# Nanobody variants against HypA

The target was the hydrogenase maturation factor HypA from a Clostridia bacterium.

Target sequence: MHELALAQEMLVILNEEAARHRLKKVTGITLEVGVLANVVPEALSFAFEALTGDTIFEGATLVLHKIPVKAVCQDCGESYTALQIPFFCPQCKSNKASILAGTELHIVNLMGEAHDDY

Starting nanobody, numbered sequentially along the chain: QVQLQESGGGLEQPGGSLRLSCATSGVTGSISLLGWYRQAPGKQRELVATFDSRGRIYYADFVEGRFTISRDNAKNTVYLQMNGLRPEDTAVYYCHAFIYDRGTRTFRFYWGQGTQVTVSS

The predicted pose of the binder on its target:
Amino acid sequence: MHELALAQEMLVILNEEAARHRLKKVTGITLEVGVLANVVPEALSFAFEALTGDTIFEGATLVLHKIPVKAVCQDCGESYTALQIPFFCPQCKSNKASILAGTELHIVNLMGEAHDDY
Amino acid sequence: QVQLQESGGGLEQPGGSLRLSCATSGVTGSISLLGWYRQAPGKQRELVATFDSRGRIYYADFVEGRFTISRDNAKNTVYLQMNGLRPEDTAVYYCHAFIYDRGTRTFRFYWGQGTQVTVSS
């Protein structure tokens, strides 16, 4: 359910981005998804497939890449990265961290067919 | 920096009412979703209610018409009016925002600290 609402709003933005690039058809979407994003990648993919019929995105290949966590330990100040949750400071094993990256979804690329008739 | 600050939680009797508030600040992108989630002990976090980018409202099925989401754009505040409270509504309620920044082509999901709602049995 929650991935469906996210996918609906992401498609609003993706439509705007496709229009800015004058695409009449989108054949590929590349996203980066943070480890700490509130998103299950497989559920997001299913939501996109459900919502893209009869749109310029129909049949588009969706590629999802992981963004690792970047964190600063709040107890000892060590900067570190993590690829999975749960994660802990490698220096002091604290679970208290300031998060610098890994909570976002990024649009890396849209691929498609441009309007040919100007 | 985006900040979400909840208030209004507390202890209530079954059938009672609470109004949750969430003050928002620091938003520089476009808000795609703005609303409320909850997490009961031992359960997964679940969507309660949200506004989308066009102002349309979604409620989870378990709300059953008992809760109303609203907002005051002049105060940058979103509200959840909770009526007909039941013991199963006991949870931490989180304000959430899903925000797009076109300059970085990035969506981010933001959370408040949470406010406890407890409905006695």

All structures and effects described here came from computation, and none was measured experimentally.

## The CDR3 loop and CDR2 position 53

Arg105Leu in CDR3 left predicted binding essentially unchanged and was not kept. Leucine no longer lay against target Ile107 as arginine had, but the backbone hydrogen bonds to target His106 and Ile107 survived. This suggested that the position worked mainly through its main chain in the starting design.

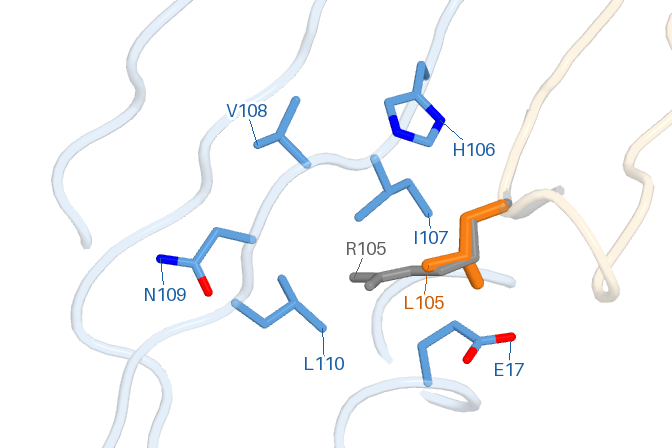
Arg105Leu near target His106 and Ile107, with the old side chain in gray, the new one in orange and target residues in blue. Here and below, any dashes link polar atoms that lie close in one sampled model; the description keeps to bonds found in a majority of the models.

Tyr100Asn with Phe109Trp, both in CDR3, was predicted to impair binding. Tyr100 had covered target Ile13 and Ile107 and hydrogen-bonded to Glu17, while Phe109 had rested on target Leu6. The variant could not be placed reliably, so its contacts were unknown. Asparagine may have offered too little nonpolar surface, or tryptophan too much bulk.

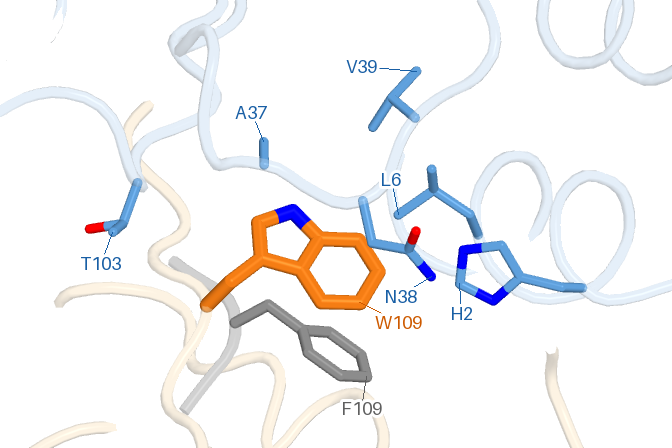
Phe109Trp near target Leu6, Ala37 and Asn38.

The modelled interface also deteriorated with Ser53Lys in CDR2 and Thr104Asn in CDR3, again without a dependable pose. Ser53 had hydrogen-bonded to target Glu9 through both side chain and backbone, and the backbone of Thr104 to target His106. Lysine complements glutamate in charge but may have been too long to reproduce serine's close fit.

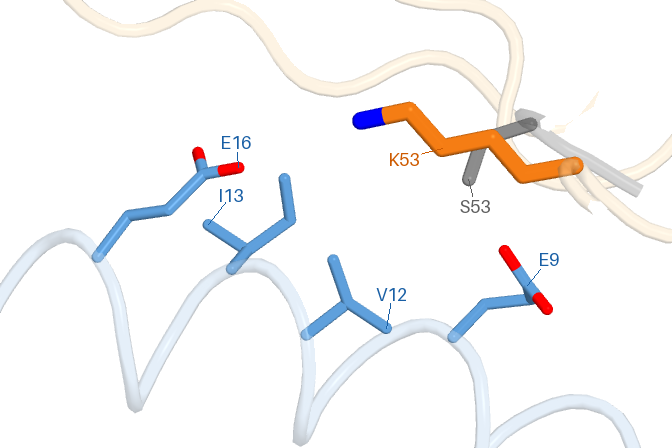
Ser53Lys near target Glu9, Val12 and Glu16.

## Position 98 and the target's helix

Phe98Tyr in CDR3 was expected to enhance affinity, and this variant became the best design so far. Phenylalanine had packed against target Leu6 and Met10. Tyrosine lay against His2 and Leu6 and hydrogen-bonded to the backbone of the target loop at Ala37 and Asn38, a plausible benefit of its added hydroxyl. Elsewhere, binder Arg102 and Arg105 formed salt bridges with target Glu16 and Glu17, respectively, while Tyr100 let go of Glu17 and Ile107. The gain may therefore have been spread across the loop.

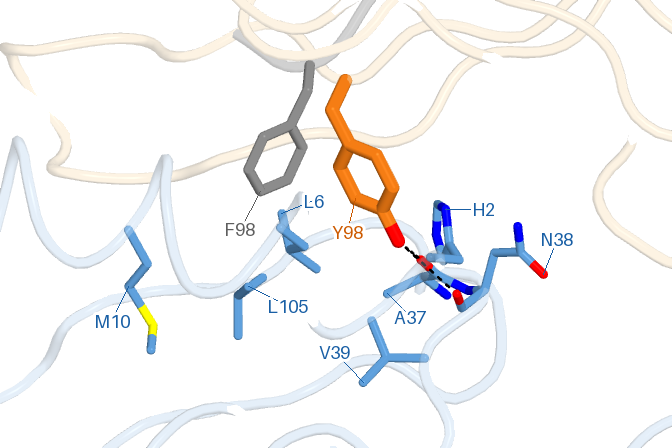
Phe98Tyr among target His2, Leu6, Met10, Ala37 and Asn38.

On this Tyr98 design, Ser32Asn in CDR1 with Tyr100Glu was predicted to impair binding severely, and no convincing pose emerged. Ser32 had sat against target Glu9, and Tyr100 against target Ile13. Glutamate would put a negative charge on a hydrophobic spot of an already acidic helix, a likely but unproven cause.

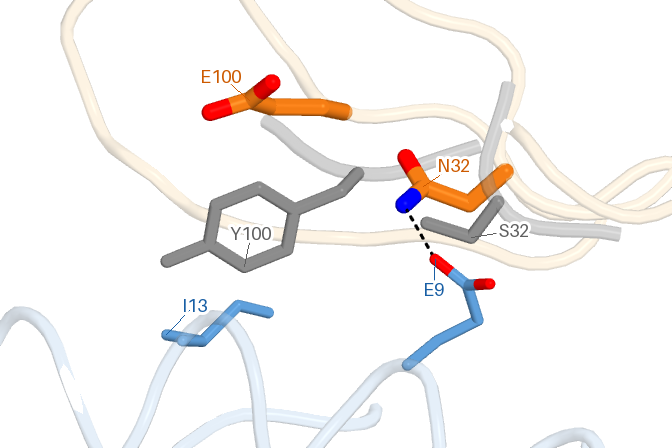
Ser32Asn and Tyr100Glu beside target Glu9 and Ile13.

## The groove between helix and strand

Combining Tyr59Val in CDR2 with Phe107Arg and Phe109Tyr in CDR3 made the modelled interface deteriorate sharply and left the pose uncertain. Tyr59 had only grazed target Met1. Phe107 had nestled among target Glu9, Met10, Ile13 and Leu105, with a main-chain hydrogen bond to Leu105. Phe109 had lain against target Ala37 and Asn38, its backbone paired with Thr103. Burying arginine in the largely nonpolar site of Phe107 seemed the most likely problem, although it was not tested alone.

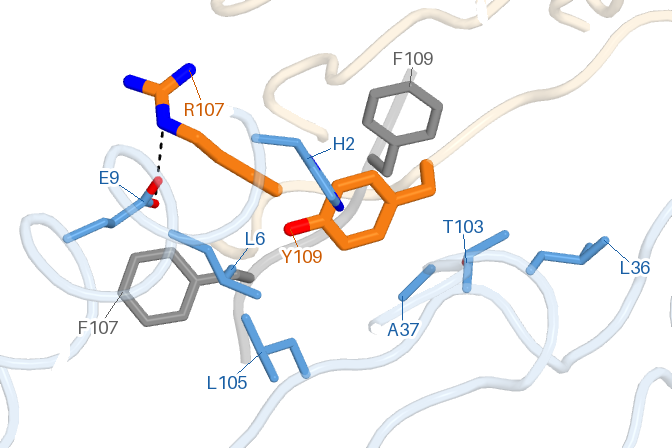
Phe107Arg and Phe109Tyr near target Leu6, Glu9, Ala37 and Leu105.

Tyr100Trp, Arg105Lys and Phe107Tyr together were expected to reduce affinity greatly. Each change preserved the general chemistry, yet the variant had no reliable placement. A larger ring over target Ile13 or a hydroxyl near target Met10 and Leu105 may have fitted poorly. Lysine may also have failed to reproduce the bonds from Arg105 to target Glu17 and the backbone of Ile107 and Val108.

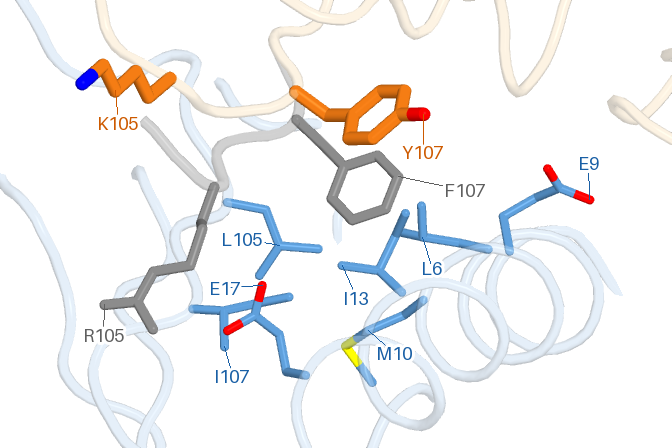
Phe107Tyr and Arg105Lys, laid onto the earlier design's pose, near target Met10, Ile13, Glu17 and Leu105.

A large loss in predicted binding also followed Asp52Gly in CDR2 with Tyr100Lys and Phe107Trp. Asp52 had stood close to the like charge of target Glu9, so removing it could have eased repulsion. Any such benefit was hidden, perhaps because both aromatic contacts with target Ile13 changed at once. No trustworthy pose was available to check this.

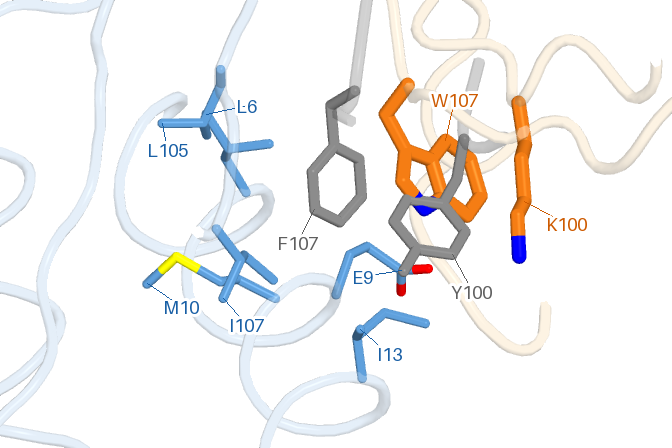
Phe107Trp and Tyr100Lys, laid onto the earlier design's pose, near target Met10, Ile13, Leu105 and Ile107.

With Ser32Tyr and Tyr100Glu, the modelled interface deteriorated markedly and the pose was again unresolved. A bulky ring replaced the serine beside target Glu9, and an acid replaced the ring on target Ile13. A similar result with two different partners cast suspicion on Glu100, without clearing either change at position 32.

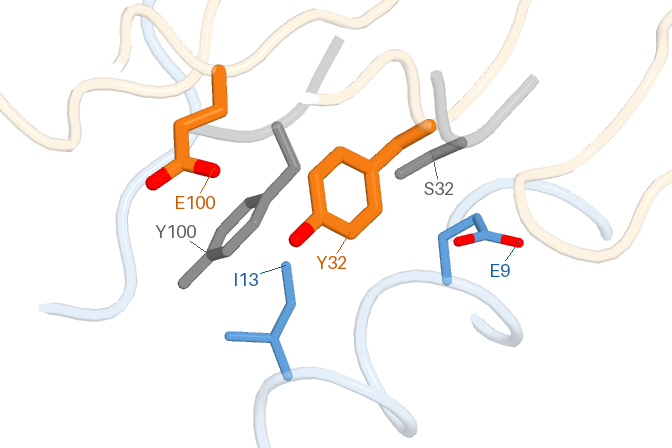
Ser32Tyr and Tyr100Glu beside target Glu9 and Ile13.

Arg54Gly in CDR2, with Tyr98Phe and Arg108Ile in CDR3, was predicted to impair binding strongly and gave no credible pose. Arg54 had made no lasting contact, whereas Arg108 had lain against target Glu104, an acid poorly matched by isoleucine. The reversion at 98 removed the hydroxyl that could reach target Ala37 and Asn38. Because the starting design had accommodated Phe98, that change alone seemed an insufficient explanation.

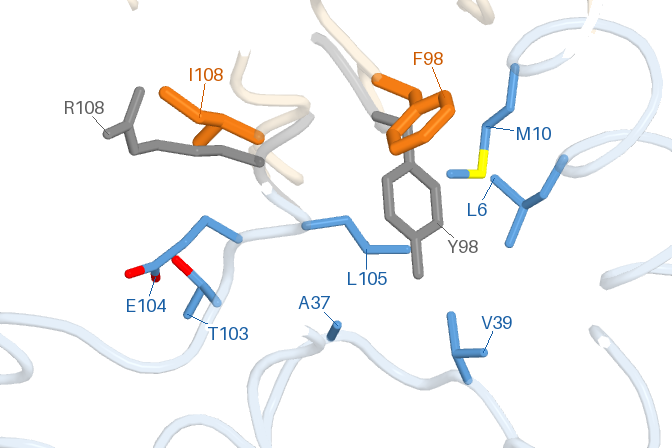
Tyr98Phe and Arg108Ile near target Leu6, Met10, Ala37 and Glu104.

## The target's N-terminus and the Ala37 loop

Tyr58Ala in CDR2 left expected affinity about the same and was not carried forward. Tyrosine had packed against target Ala5 and hydrogen-bonded to Gln8, whereas alanine made no persistent contact. Framework Trp111 also lost touch with target Thr103. These contacts apparently contributed little.

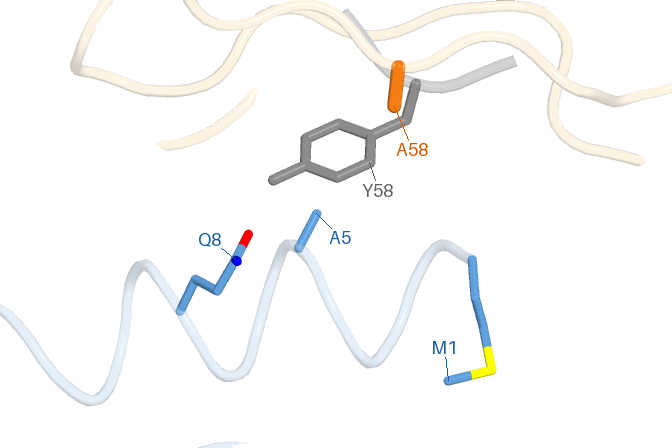
Tyr58Ala near target Met1, Ala5 and Gln8.

The modelled interface improved greatly with Tyr58Leu and Phe109Ser, and this variant became the best design so far. Leu58 only brushed target Met1, His2 and Ala5. Ser109 retained the contact with target Ala37 and the backbone bond to Thr103 but no longer covered Asn38. That target asparagine now hydrogen-bonded to binder His96 and packed against Tyr98 and Trp111, while Tyr98 left target His2 and Trp111 left Thr103. Removing the ring at 109 may have let its neighbors settle around Asn38, although a contribution from Leu58 could not be excluded.

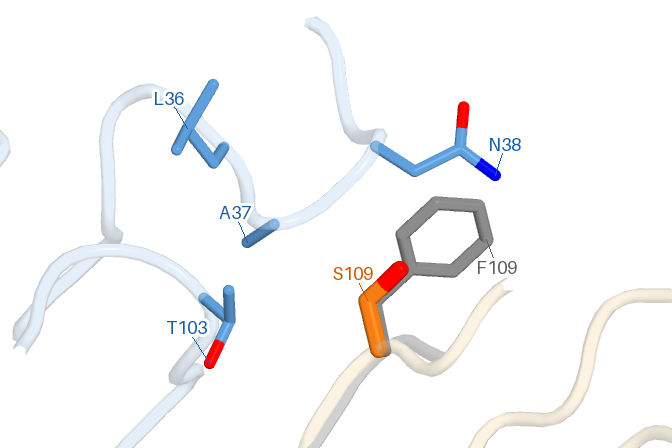
Phe109Ser beside target Ala37, Asn38 and Thr103.

## The acidic helix face and the strand edge

Ser32Arg alone, added to the Leu58 and Ser109 design, was expected to reduce affinity substantially. Serine had touched target Glu9, but arginine did not pair with that acid. The nanobody took a different pose, in which Arg32 lay against target Leu51 and hydrogen-bonded to the backbone of Leu51 and Gly53. The long side chain may have been hard to accommodate at the original site with this set of neighbors.

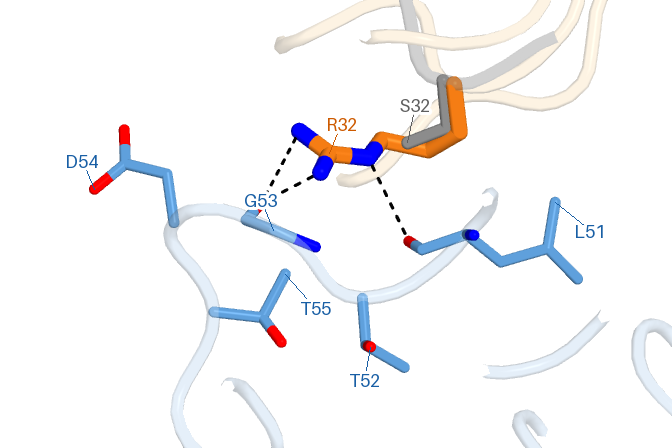
Ser32Arg near target Leu51 and Gly53, with the old binder laid onto the new pose.

Arg102His with Arg105Asn in CDR3 was predicted to impair binding. The arginines had formed salt bridges with target Glu16 and Glu17, though Arg102 also stood near the like charge of target Arg20. In the variant, His102 met target Asp54, and Asn105 only skimmed target Asn15 and Ile56, losing its bonds to the strand. Removing both positive charges may have weakened the preference for the acidic helix face.

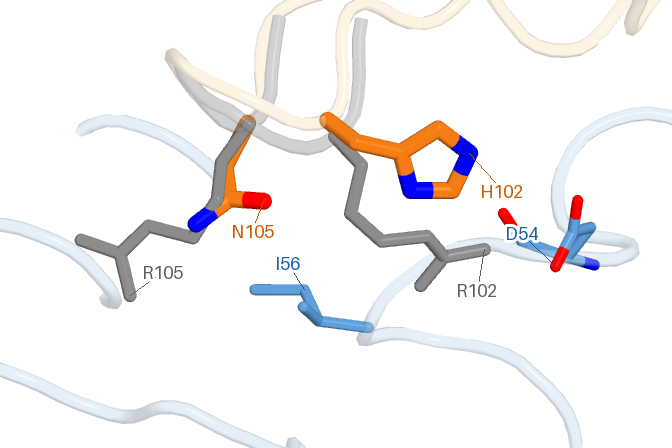
Arg105Asn and Arg102His near target Asp54 and Ile56, with the old binder laid onto the new pose.

The modelled interface deteriorated with Arg105Phe and Thr106Asn as well. Phe105 still touched target Glu17 and kept the main-chain pairing with Ile107, but lost the salt bridge and the other hydrogen bonds to the strand. Asn106 lay against target His106 without threonine's hydrogen bond to it or its contact with Glu104. Binder Ser53 also lost its backbone bond to target Glu9. Since leucine had been tolerated at 105 in the starting design, the loss could not simply be blamed on removing arginine.

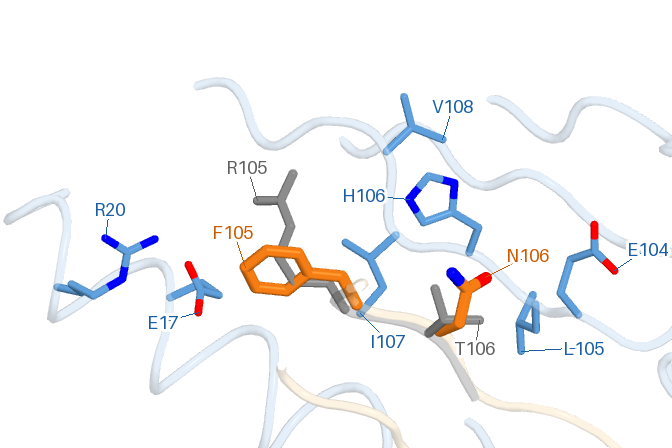
Arg105Phe and Thr106Asn near target Glu17, Glu104, His106 and Ile107.

Ser32Arg, Tyr98Phe and Ser109Asn together were expected to enhance affinity, and all were kept. Here Arg32 formed a salt bridge with target Glu9 and lay against Ile13. Phe98 gave up tyrosine's bonds to the Ala37 loop and packed among target Leu6, Glu9, Met10 and Leu105. Asn109 hydrogen-bonded to the backbone of target Ala37, while serine's pairing with Thr103 disappeared. Binder Tyr37 switched its hydrogen bond from target Asn38 to His2, and His96 and Thr106 lost theirs to target Asn38 and His106, respectively. Given its result alone, Arg32 evidently depended on one or both accompanying changes. Asn109 may have taken over the hold on the loop as Phe98 settled against the helix.

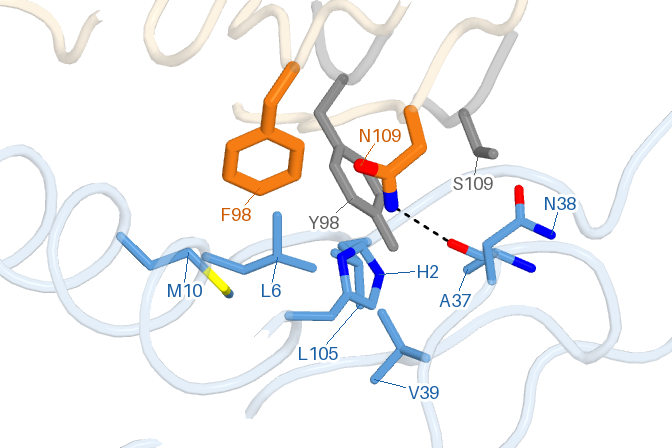
Tyr98Phe and Ser109Asn among target Leu6, Met10, Ala37 and Leu105.

## The overall interface

That last variant was the best overall, with a confidently modelled interface and much better predicted binding than the start. Its net changes were Ser32Arg, Tyr58Leu and Phe109Asn.

Final sequence: QVQLQESGGGLEQPGGSLRLSCATSGVTGSIRLLGWYRQAPGKQRELVATFDSRGRILYADFVEGRFTISRDNAKNTVYLQMNGLRPEDTAVYYCHAFIYDRGTRTFRNYWGQGTQVTVSS

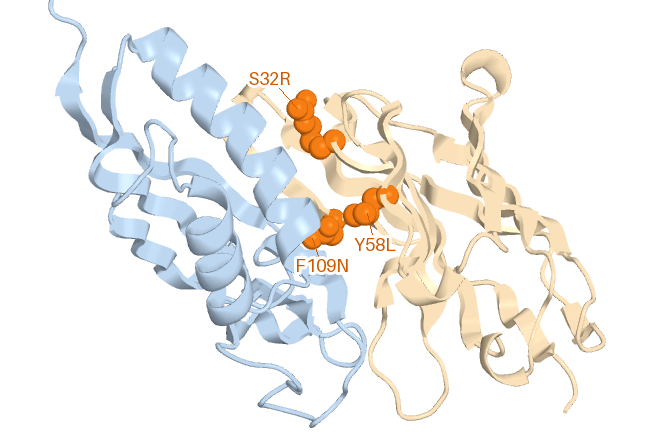
The final complex, with the target in pale blue, the binder in pale orange and side chains that differ from the start as orange spheres.

The predictions favored aromatic cover for the hydrophobic surface formed by target Leu6, Met10, Ile13, Leu105 and Ile107. Binder Phe98, Tyr100 and Phe107 supplied it, with Leu33 alongside. Tyrosine also suited 98, depending on its neighbors. Every variant replacing Tyr100 or Phe107 fared worse, though each carried other changes.

They also favored CDR3 running along the target's strand, with the backbone of binder residues 104, 105 and 107 bonded to target Leu105 through Ile107, and Arg108 beside target Glu104. Target Glu9 was best met by hydrogen bonds from binder Ser53 and, in the company of Phe98 and Asn109, a salt bridge from Arg32. The best designs had a small polar residue at 109 next to target Ala37, while 58 did not need its ring.

The predictions argued against charges or extra bulk at 100 and 107, large rings at 109, and removing Arg102 and Arg105 together. They also warned against adding a complementary charge without considering the surrounding side chains.